Side-chain requirements of a minibinder for the YdaS antitoxin

The target, YdaS antitoxin from Hyphomicrobiales, has the sequence: MLRMTRAELHELVWSKPMTEIARLYGVRDQHVAQACDAHEIARPRPGHWQKVEHGKSVETAALDNKNHSPEAIIIIEPAVGRPGRLQWGDEDDAAKRRAA

The starting binder, 93 residues long, has the sequence: SPYVNEDYWAVRVTAGGKTKTFRVALYGNNLPLLAEDIKEAGLTDAKEVTITFFVPEDRDDEDLFYIRLGIEKEFRRLGIKVTVTFRRVKANQ

Predicted complex (target, then binder):
């Protein structure tokens, strides 16, 4: 379970990859991202950590407090099961595979 | 209609005369693990794969460059030759 302030979650998601946060707190990385979006917490996009790994200068997005207090409490429930990362999301490929 | 947004990209994998397309959930920066996921899906028997990423039109070229390096590193670690291509997709095209 993850329980912290909105300000703390903002600092956390910019300090390490969400896959590490998920492992450390026993939550799904998907739910961390969703909690950020629901509380207007900007989060790293794909490519960010790869640039950090190569020593590139990267910008951290500021916490916008217009609609949400930095002291608001965020709760993310424990993960259940193992999420798959690859999904069948393209009907056309499934149809092509069956037709082939 | 494109299946891509900031959190989901489409990935077309071609290997051994087979082509499959997936949605990749990009929460948590799981791209470094993608090579292992593709291997576990049984798509690397030929030890050579072609991967096409379908990405949002506004994605920065510098981001894609470092994503490519990360993906190539992971496939190299697994002993798999990879060719990586990016295609930009407009929403609602």
């Amino acid at each position: 379970m993850l329980r912290m302030t909105r300000a703390e979650l903002h600092e956390l998601v910019w300090s390490k990859p969400m896959t590490e946060i998920a492992r450390l707190y026993g939550v799904r990385d998907q739910h961390v991202a969703q909690a950020c979006d629901a509380h207007e917490i900007a989060r790293p996009r794909p490519g960010h950590w790869q640039k950090v790994e190569h020593g590139k200068s990267v910008e951290t997005a500021a916490l916008d407090n217009k609609n949400h207090s930095p002291e608001a409490i965020i709760i993310i429930e424990p993960a259940v099961g193992r999420p798959g990362r690859l999904q069948w999301g393209d009907e056309d490929d499934a149809a092509k595979r069956r037709a082939a | 209609s494109p299946y891509v947004n900031e959190d989901y990209w489409a990935v077309r994998v071609t290997a051994g005369g087979k082509t499959k397309t997936f949605r990749v959930a990009l929460y948590g920066n799981n791209l470094p693990l993608l090579a292992e996921d593709i291997k576990e899906a049984g798509l690397t028997d030929a030890k050579e794969v072609t991967i096409t990423f379908f990405v949002p039109e506004d994605r920065d070229d510098e981001d894609l460059f470092y994503i490519r390096l990360g993906i190539e590193k992971e496939f190299r670690r697994l002993g798999i030759k990879v060719t990586v291509t990016f295609r930009r997709v407009k929403a609602n095209q």

The site centres on the target's Arg43–Gly47 loop and the following helix, which presents Gln50, Lys51, Glu53 and His54, with Lys56 just beyond. It extends to target Pro17–Thr19, Asp29–Asp37 and a stretch from Arg85 to Arg98. Every structure and binding effect described here is computed, not measured. Each variant is compared with the parent sequence, the best design up to that point. Residues belong to the binder unless marked as the target's.

(1) In p.Trp9Thr + p.Leu69Met, the original Trp9, on the first strand, rests against target Pro46, and Leu69, on the second helix, grazes target His54. The predicted consequence for complex formation is a loss. Met69 meets the histidine more fully, but Thr9 makes no lasting contact and Arg59 loses its hydrogen bond to the target backbone. A small side chain probably cannot replace an aromatic ring against proline.

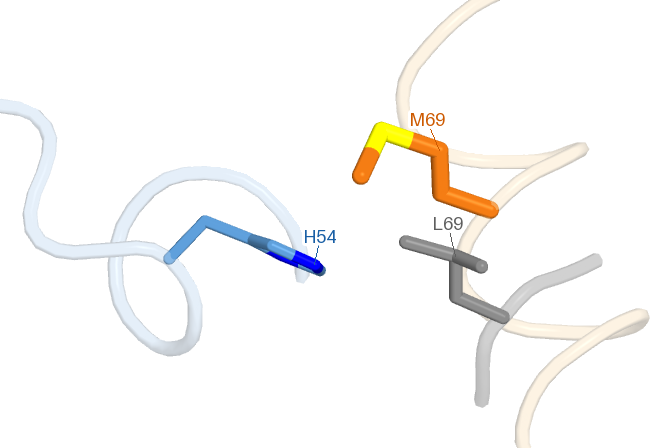
p.Leu69Met beside target His54, with the old side chain gray, the new one orange and target residues blue. Dashes in these pictures mark polar contacts in a single prediction; the text follows the consensus of the predictions, so the two can differ.

(2) The pair p.Leu26Met + p.Gly70Ser changes a loop leucine touching target Pro46 and a second-helix glycine with no stable contact. Applied to the parent sequence, it strongly favors predicted binding and is carried forward. Met26 keeps the proline contact, while Ser70 lies against target Gln50 and hydrogen-bonds to target Glu53 and His54. A small hydroxyl plausibly suits this polar gap, although neither substitution is tested alone.

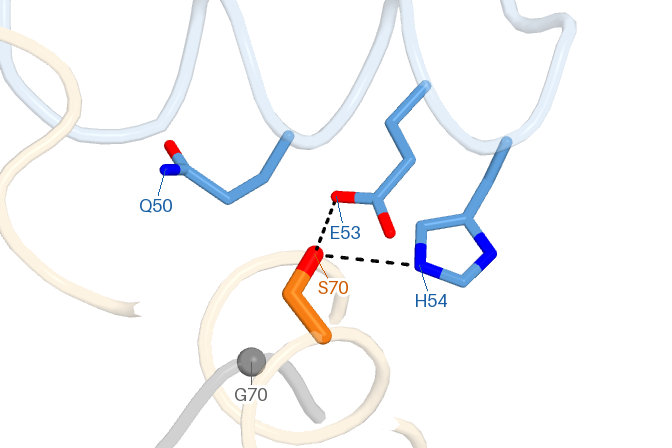
p.Gly70Ser with target Gln50, Glu53 and His54.

(3) Variant p.Trp9Ile + p.Arg59Tyr + p.Leu69Thr alters Trp9 and the loop residue Arg59, which meet the ring and backbone of target Pro46 respectively, and Leu69, now against target His54. In silico, affinity declines sharply. No reliable bound arrangement emerges, so weakened support around the proline is only a conjecture.

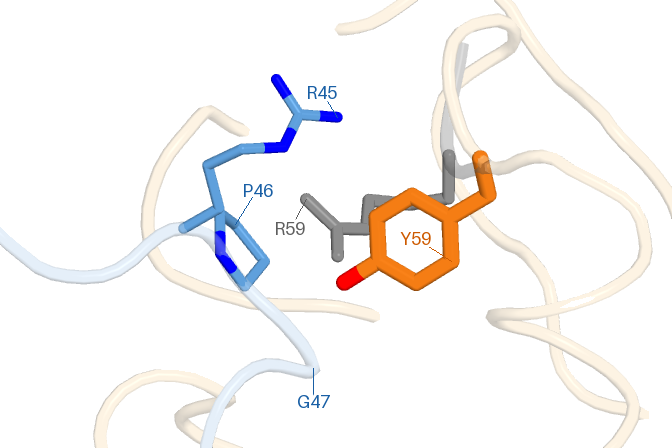
p.Arg59Tyr with target Arg45, Pro46 and Gly47.

(4) In p.Arg23Glu + p.Asn30Pro + p.Leu33Phe, Arg23 of the second strand pairs backbones with target Gln87, loop Asn30 skims target Thr19 and Asp29, and Leu33 of the first helix contacts target Arg85. Here the substitutions raise predicted binding, giving a new parent sequence. Glu23 retains the pairing, leans on target Trp88 and forms a salt bridge with target Arg98; Asn29 gains a backbone hydrogen bond to target Thr19. Pro30 and Phe33 make little or no contact, so placing an acid near arginine is the likeliest explanation.

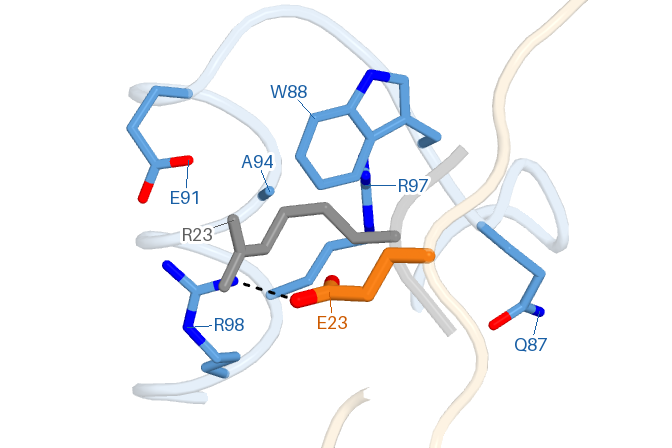
p.Arg23Glu with target Gln87, Trp88 and Arg98.

(5) Variant p.Glu23Lys + p.Leu31Asn + p.Tyr66Asn replaces the partner of target Arg98, a first-helix leucine touching target Gln50, and a second-helix tyrosine spanning target Gln50, Lys51, His54 and Lys56. When these are introduced, modelled binding is greatly weakened, and the complex cannot be placed with confidence. Charge repulsion at position 23 and removal of the broad ring at 66 could both contribute.

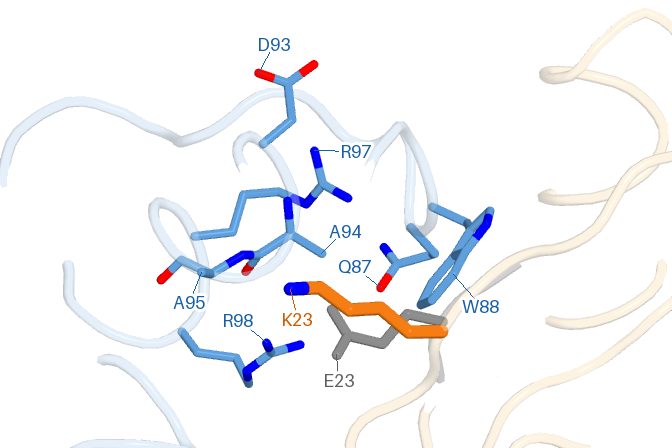
p.Glu23Lys laid onto the parent's bound arrangement, near target Gln87, Trp88 and Arg98.

(6) In p.Tyr3Arg + p.Tyr8Phe + p.Leu31Ser, loop Tyr3 initially touches target Glu91 and Arg98, first-strand Tyr8 the same arginine, and Leu31 target Gln50. Once these substitutions are in, expected affinity is about unchanged, and the parent is kept. Arg3 and Ser31 disengage, and Phe8 meets target Gln30. Hydrogen bonds from Glu23 to target Gln87 and Asn29 to target Thr19 disappear, while Tyr27 pairs backbones with target Met18, perhaps in compensation.

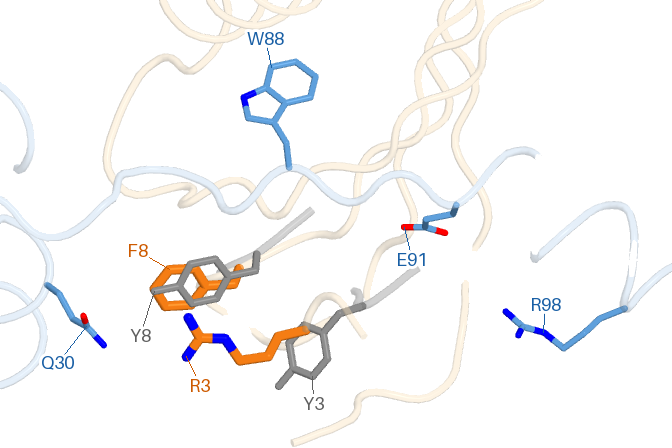
p.Tyr3Arg and p.Tyr8Phe with target Gln30, Glu91 and Arg98.

(7) Variant p.Pro2Ile + p.Glu23Met + p.Arg59Asn changes a proline outside the interface, the acid facing target Arg98 and the arginine bonded to the target Pro46 backbone. For complex formation, the computed result is a loss. Ile2 and Asn59 are unengaged, and Met23 only brushes target Gln87 and Trp88. The missing salt bridge may matter, since methionine offers length without charge.

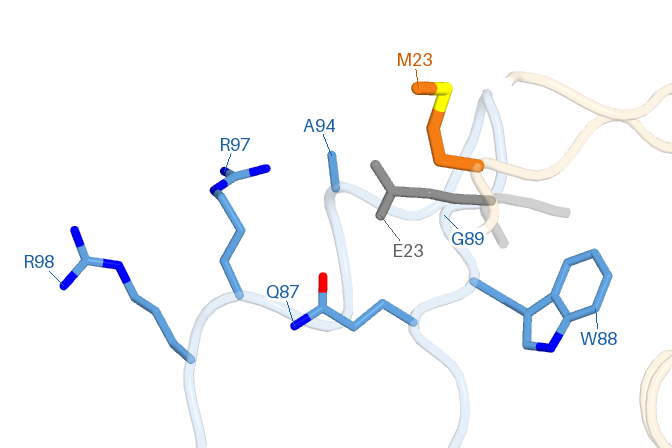
p.Glu23Met with target Gln87, Trp88 and Arg98.

(8) In p.Ala25Arg + p.Gly28Phe + p.Tyr66Gln, second-strand Ala25 grazes target Gln87, loop Gly28 lies close to target Pro17–Thr19, Asp29 and Trp49, and Tyr66 covers target Gln50, Lys51, His54 and Lys56. Applied to the parent sequence, the set strongly disfavors predicted binding. Gln66 hydrogen-bonds to the histidine, but Arg25 makes only glancing contacts and Phe28 no lasting ones. Salt bridges from Asp7 to target Arg45 and Glu62 to target Lys56 vanish. Added bulk at 25 and 28 may disturb the fit, compounding the loss of tyrosine.

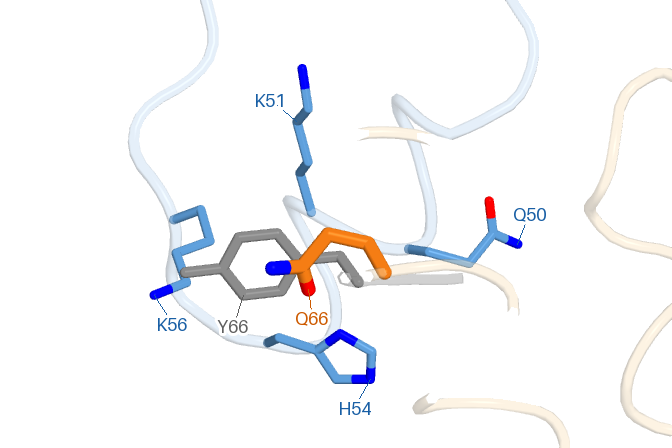
p.Tyr66Gln with target Gln50, Lys51, His54 and Lys56.

(9) The pair p.Tyr8Arg + p.Glu40Asp alters the tyrosine against target Arg98 and a first-helix acid with no steady partner. In silico, affinity is on par with the parent, which is retained. Arg8 hydrogen-bonds to target Gln30 and Asp40 stays unengaged, suggesting that position 8 need not be aromatic.

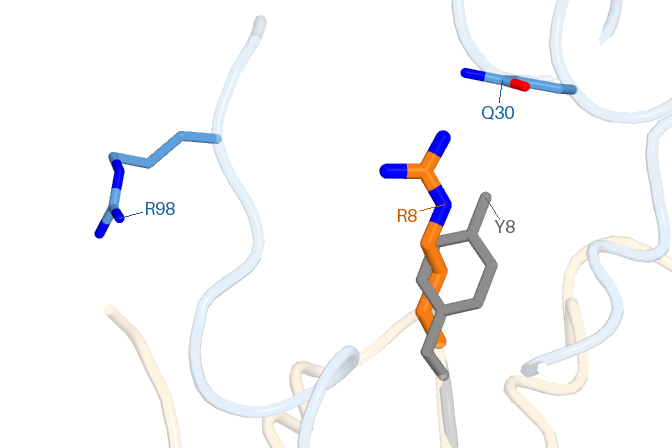
p.Tyr8Arg with target Gln30 and Arg98.

(10) Variant p.Tyr8Asp + p.Glu23Gln + p.Tyr27Lys changes two neighbours of target Arg98 and a loop tyrosine lying across target Asp29, Gln30 and Ala33. Here predicted binding drops steeply. Asp8 finds no partner, Gln23 keeps only its backbone pairing, and Lys27 touches only the alanine. Asp7 also loses target Arg45. The missing charge at 23 and flat surface at 27 are both plausible causes.

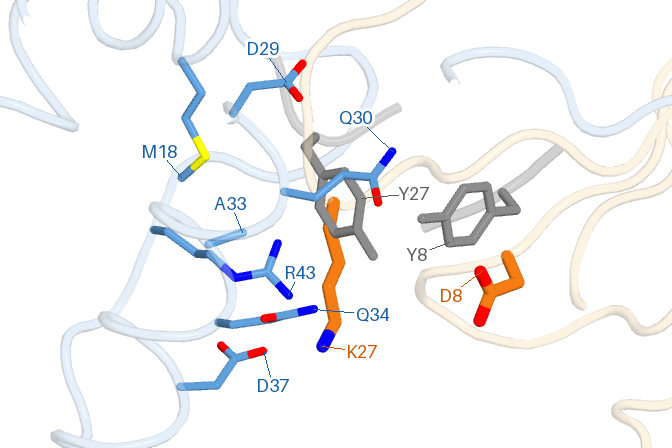
p.Tyr27Lys and p.Tyr8Asp with target Asp29, Gln30, Ala33 and Asp37.

(11) In p.Tyr3Arg + p.Asp7Met + p.Ile67Gln, the Tyr3 change recurs, loop Asp7 starts out bridging target Arg43 and Arg45, and second-helix Ile67 starts against target Pro46, Gly47 and Gln50. With these introduced, modelled binding is severely weakened. Met7 trades its salt bridges for contact with the proline, which Trp9 leaves, and Gln67 engages only the glutamine, adding a hydrogen bond. Since Arg3 is tolerated in variant 6, the lost acid and nonpolar cover are the likelier causes.

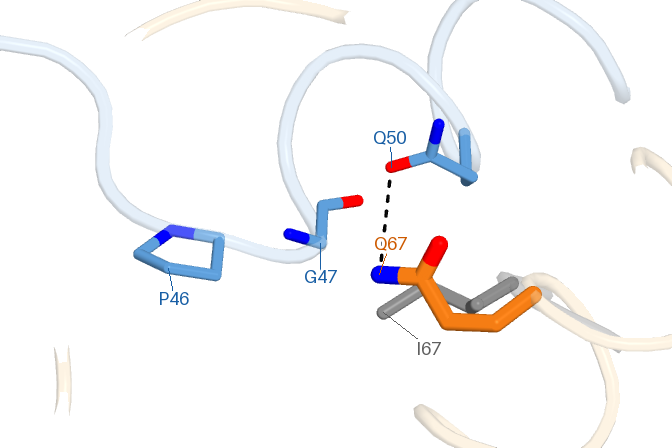
p.Ile67Gln with target Pro46, Gly47 and Gln50.

(12) The pair p.Met26Leu + p.Lys73Ile restores the original leucine beside target Pro46 and replaces a second-helix lysine paired with target Glu53. With both in the sequence, expected affinity is lower. Leu26 still meets the proline, but Ile73 merely grazes target His54, and Asn29 loses target Thr19, Trp49 and Gln50. Either the lost salt bridge or a shifted loop could be responsible.

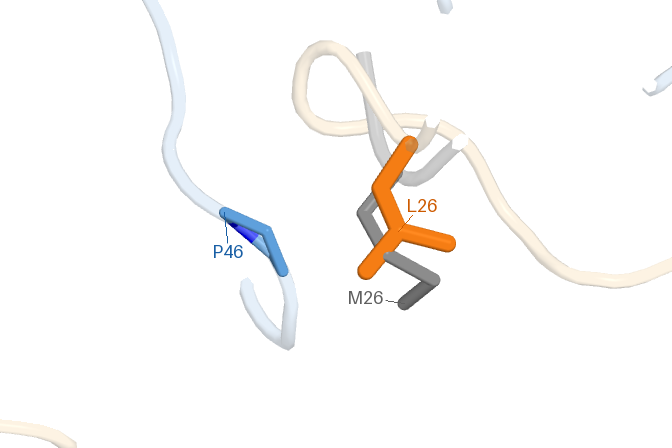
p.Met26Leu beside target Pro46.

(13) In p.Glu23Gln + p.Asn29Asp + p.Phe33Asp, Glu23 initially bridges to target Arg98, loop Asn29 meets target Pro17, Thr19, Trp49 and Gln50, and Phe33 skims target Arg85. The predicted effect on complex formation is a loss. Asp33 gains a salt bridge to Arg85 of the target, but Gln23 nearly disengages, Asp29 keeps only the tryptophan and glutamine, and Asp7 loses target Arg45. The new ion pair apparently fails to offset these losses.

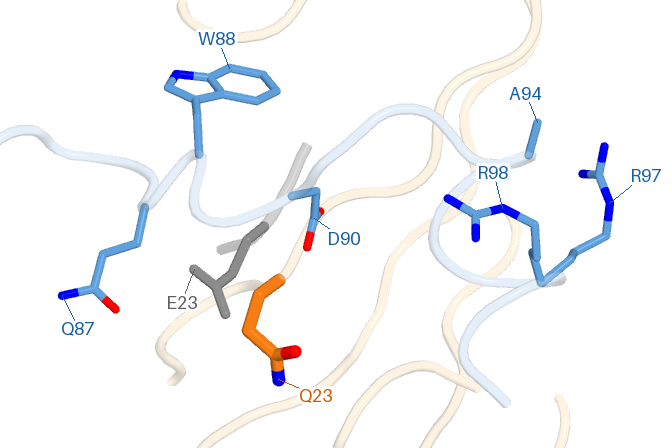
p.Glu23Gln with target Gln87, Trp88 and Arg98.

(14) Variant p.Leu31Thr + p.Ser70His changes two neighbours of target Gln50, the serine also bonding to target Glu53 and His54. Applied to the parent sequence, it disfavors computed binding. Thr31 disengages, and His70 keeps the glutamate bond but loses target His54. Variant 6 tolerates similar contact changes with serine at 31, which points toward the larger residue at 70.

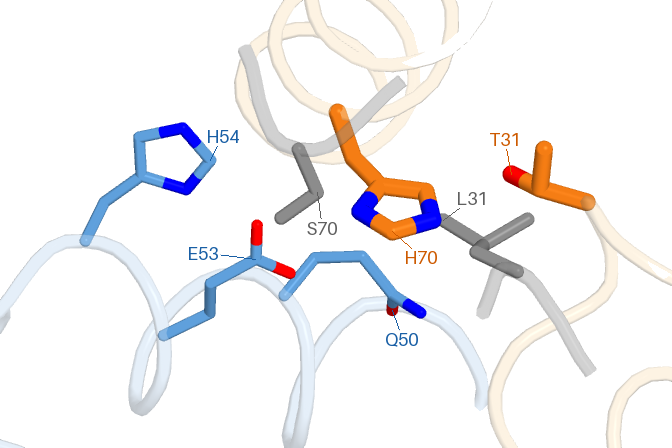
p.Ser70His and p.Leu31Thr with target Gln50, Glu53 and His54.

(15) The pair p.Tyr3Glu + p.Asp63Asn replaces the tyrosine against target Glu91 and Arg98 and a second-helix acid that touches target Gly47 and pairs with target Lys51. In silico, affinity declines relative to the parent. Glu3 scarcely reaches the arginine, Asn63 exchanges the salt bridge for a hydrogen bond, and Asp7 and Arg59 lose their bonds to target Arg45 and Pro46. Charge at 63 probably helps seat this region.

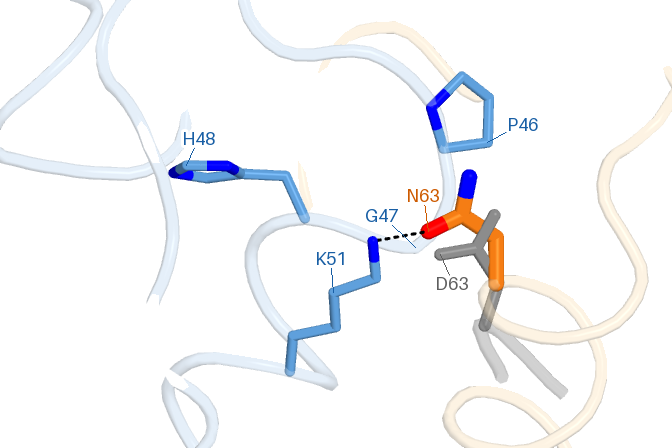
p.Asp63Asn with target Gly47 and Lys51.

(16) Variant p.Asn29His + p.Ser70Asn alters residues hydrogen-bonded to target Thr19 and Gln50, and to target Glu53 and His54, respectively. Here predicted binding is lowered. His29 stays against target Pro17, Trp49 and Gln50 without hydrogen bonds, and Asn70 loses target His54. As in variant 14, a larger polar group seems unable to reproduce serine's geometry, though His29 may share the cost.

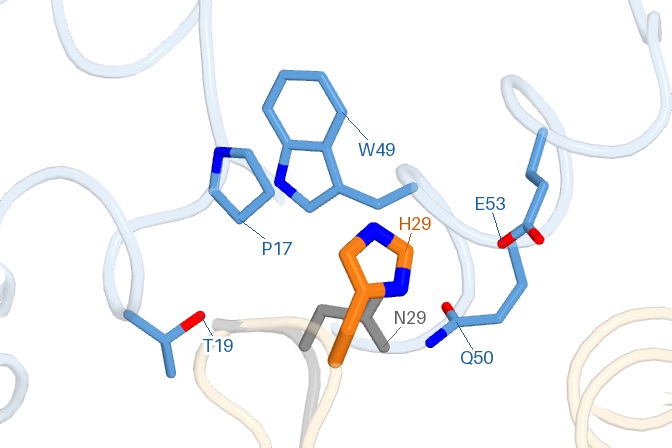
p.Asn29His with target Pro17, Thr19, Trp49 and Gln50.

(17) In p.Pro2Met + p.Glu6Trp + p.Met26Phe, Pro2 is initially unengaged, loop Glu6 lies against target Arg45, and Met26 against target Pro46. When these are introduced, modelled binding is essentially unchanged, and the parent stands. Trp6 and Phe26 keep those contacts, the latter adding target Gln50, while Arg59 loses its hydrogen bond. Positions 6 and 26 appear to have room for aromatic rings.

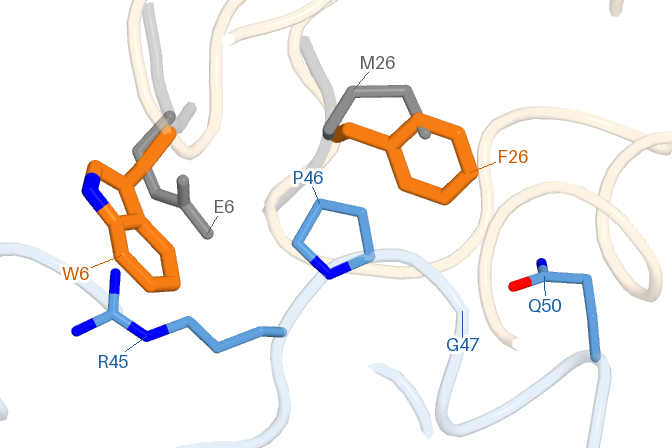
p.Met26Phe and p.Glu6Trp with target Arg45, Pro46 and Gln50.

(18) Variant p.Tyr66Glu + p.Leu69Gln + p.Lys73His changes second-helix residues that respectively cover target Gln50, Lys51, His54 and Lys56, touch target His54, and pair with target Glu53. Once they are replaced, expected affinity is lower. Glu66 hydrogen-bonds to the histidine and takes over target Lys56 from Glu62, but Gln69 barely engages, His73 detaches, and Asp7 loses target Arg45. The new polar bonds seemingly do not repay the lost packing and lysine charge.

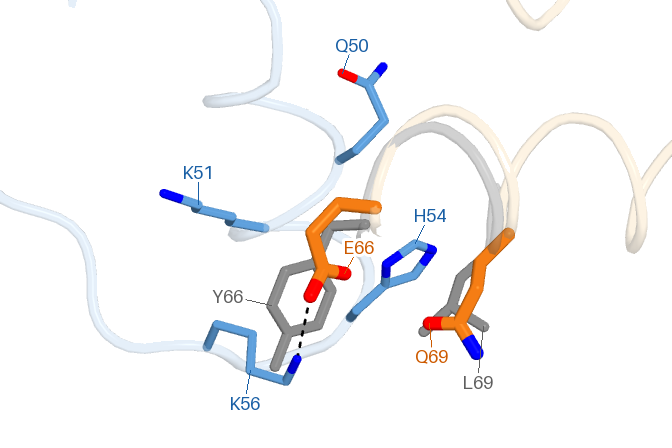
p.Tyr66Glu and p.Leu69Gln with target Gln50, Lys51, His54 and Lys56.

(19) The pair p.Glu6Asp + p.Glu62Gln shortens the acid against target Arg45 and neutralizes a second-helix acid bridging target Lys51 and Lys56. The prediction for complex formation shows no appreciable difference, so the parent is kept. Asp6 makes only light contact, and Gln62 touches target Lys51 without salt bridges. These appear dispensable, perhaps because Asp63 still serves that lysine.

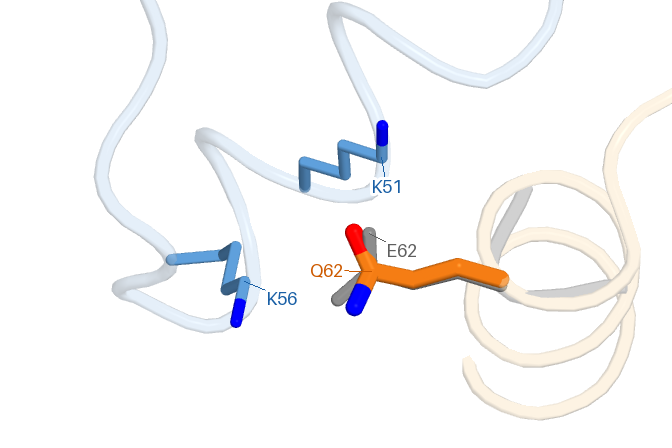
p.Glu62Gln with target Lys51 and Lys56.

The best design overall is variant 4, carrying p.Arg23Glu + p.Leu26Met + p.Asn30Pro + p.Leu33Phe + p.Gly70Ser. It is predicted to bind far better than the starting design, with a confidently modelled interface.

Its sequence is: SPYVNEDYWAVRVTAGGKTKTFEVAMYGNPLPFLAEDIKEAGLTDAKEVTITFFVPEDRDDEDLFYIRLSIEKEFRRLGIKVTVTFRRVKANQ

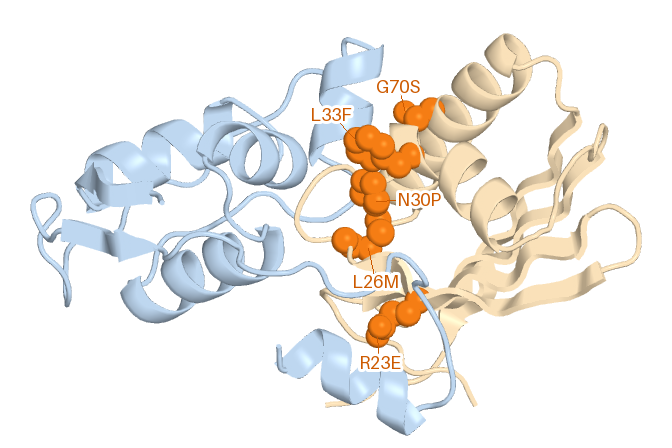
The final complex, with the target pale blue, the binder pale orange and side chains differing from the start as orange spheres.

Because substitutions come in groups, the preferences of single positions remain inferences. The predictions favor nonpolar cover of target Pro46 by Trp9, Ile67 and methionine or phenylalanine at 26. Against the following target helix, they favor the broad ring of Tyr66, Leu69 beside it, and a small hydroxyl at 70 that reaches both target Glu53 and His54. Tyr27 and Asn29 appear to support the neighbouring surface. Favored charges are Asp7 for target Arg43 and Arg45, Glu23 for target Arg98, Asp63 for target Lys51, and Lys73 for target Glu53. Positions 2, 3, 6, 8, 31, 40 and 62 each tolerate at least one replacement. The predictions argue against removing or reversing the favored charges, enlarging position 70, adding bulk at 25 and 28 together, and exchanging the rings or nonpolar side chains at 9, 27, 66 and 67 for polar ones.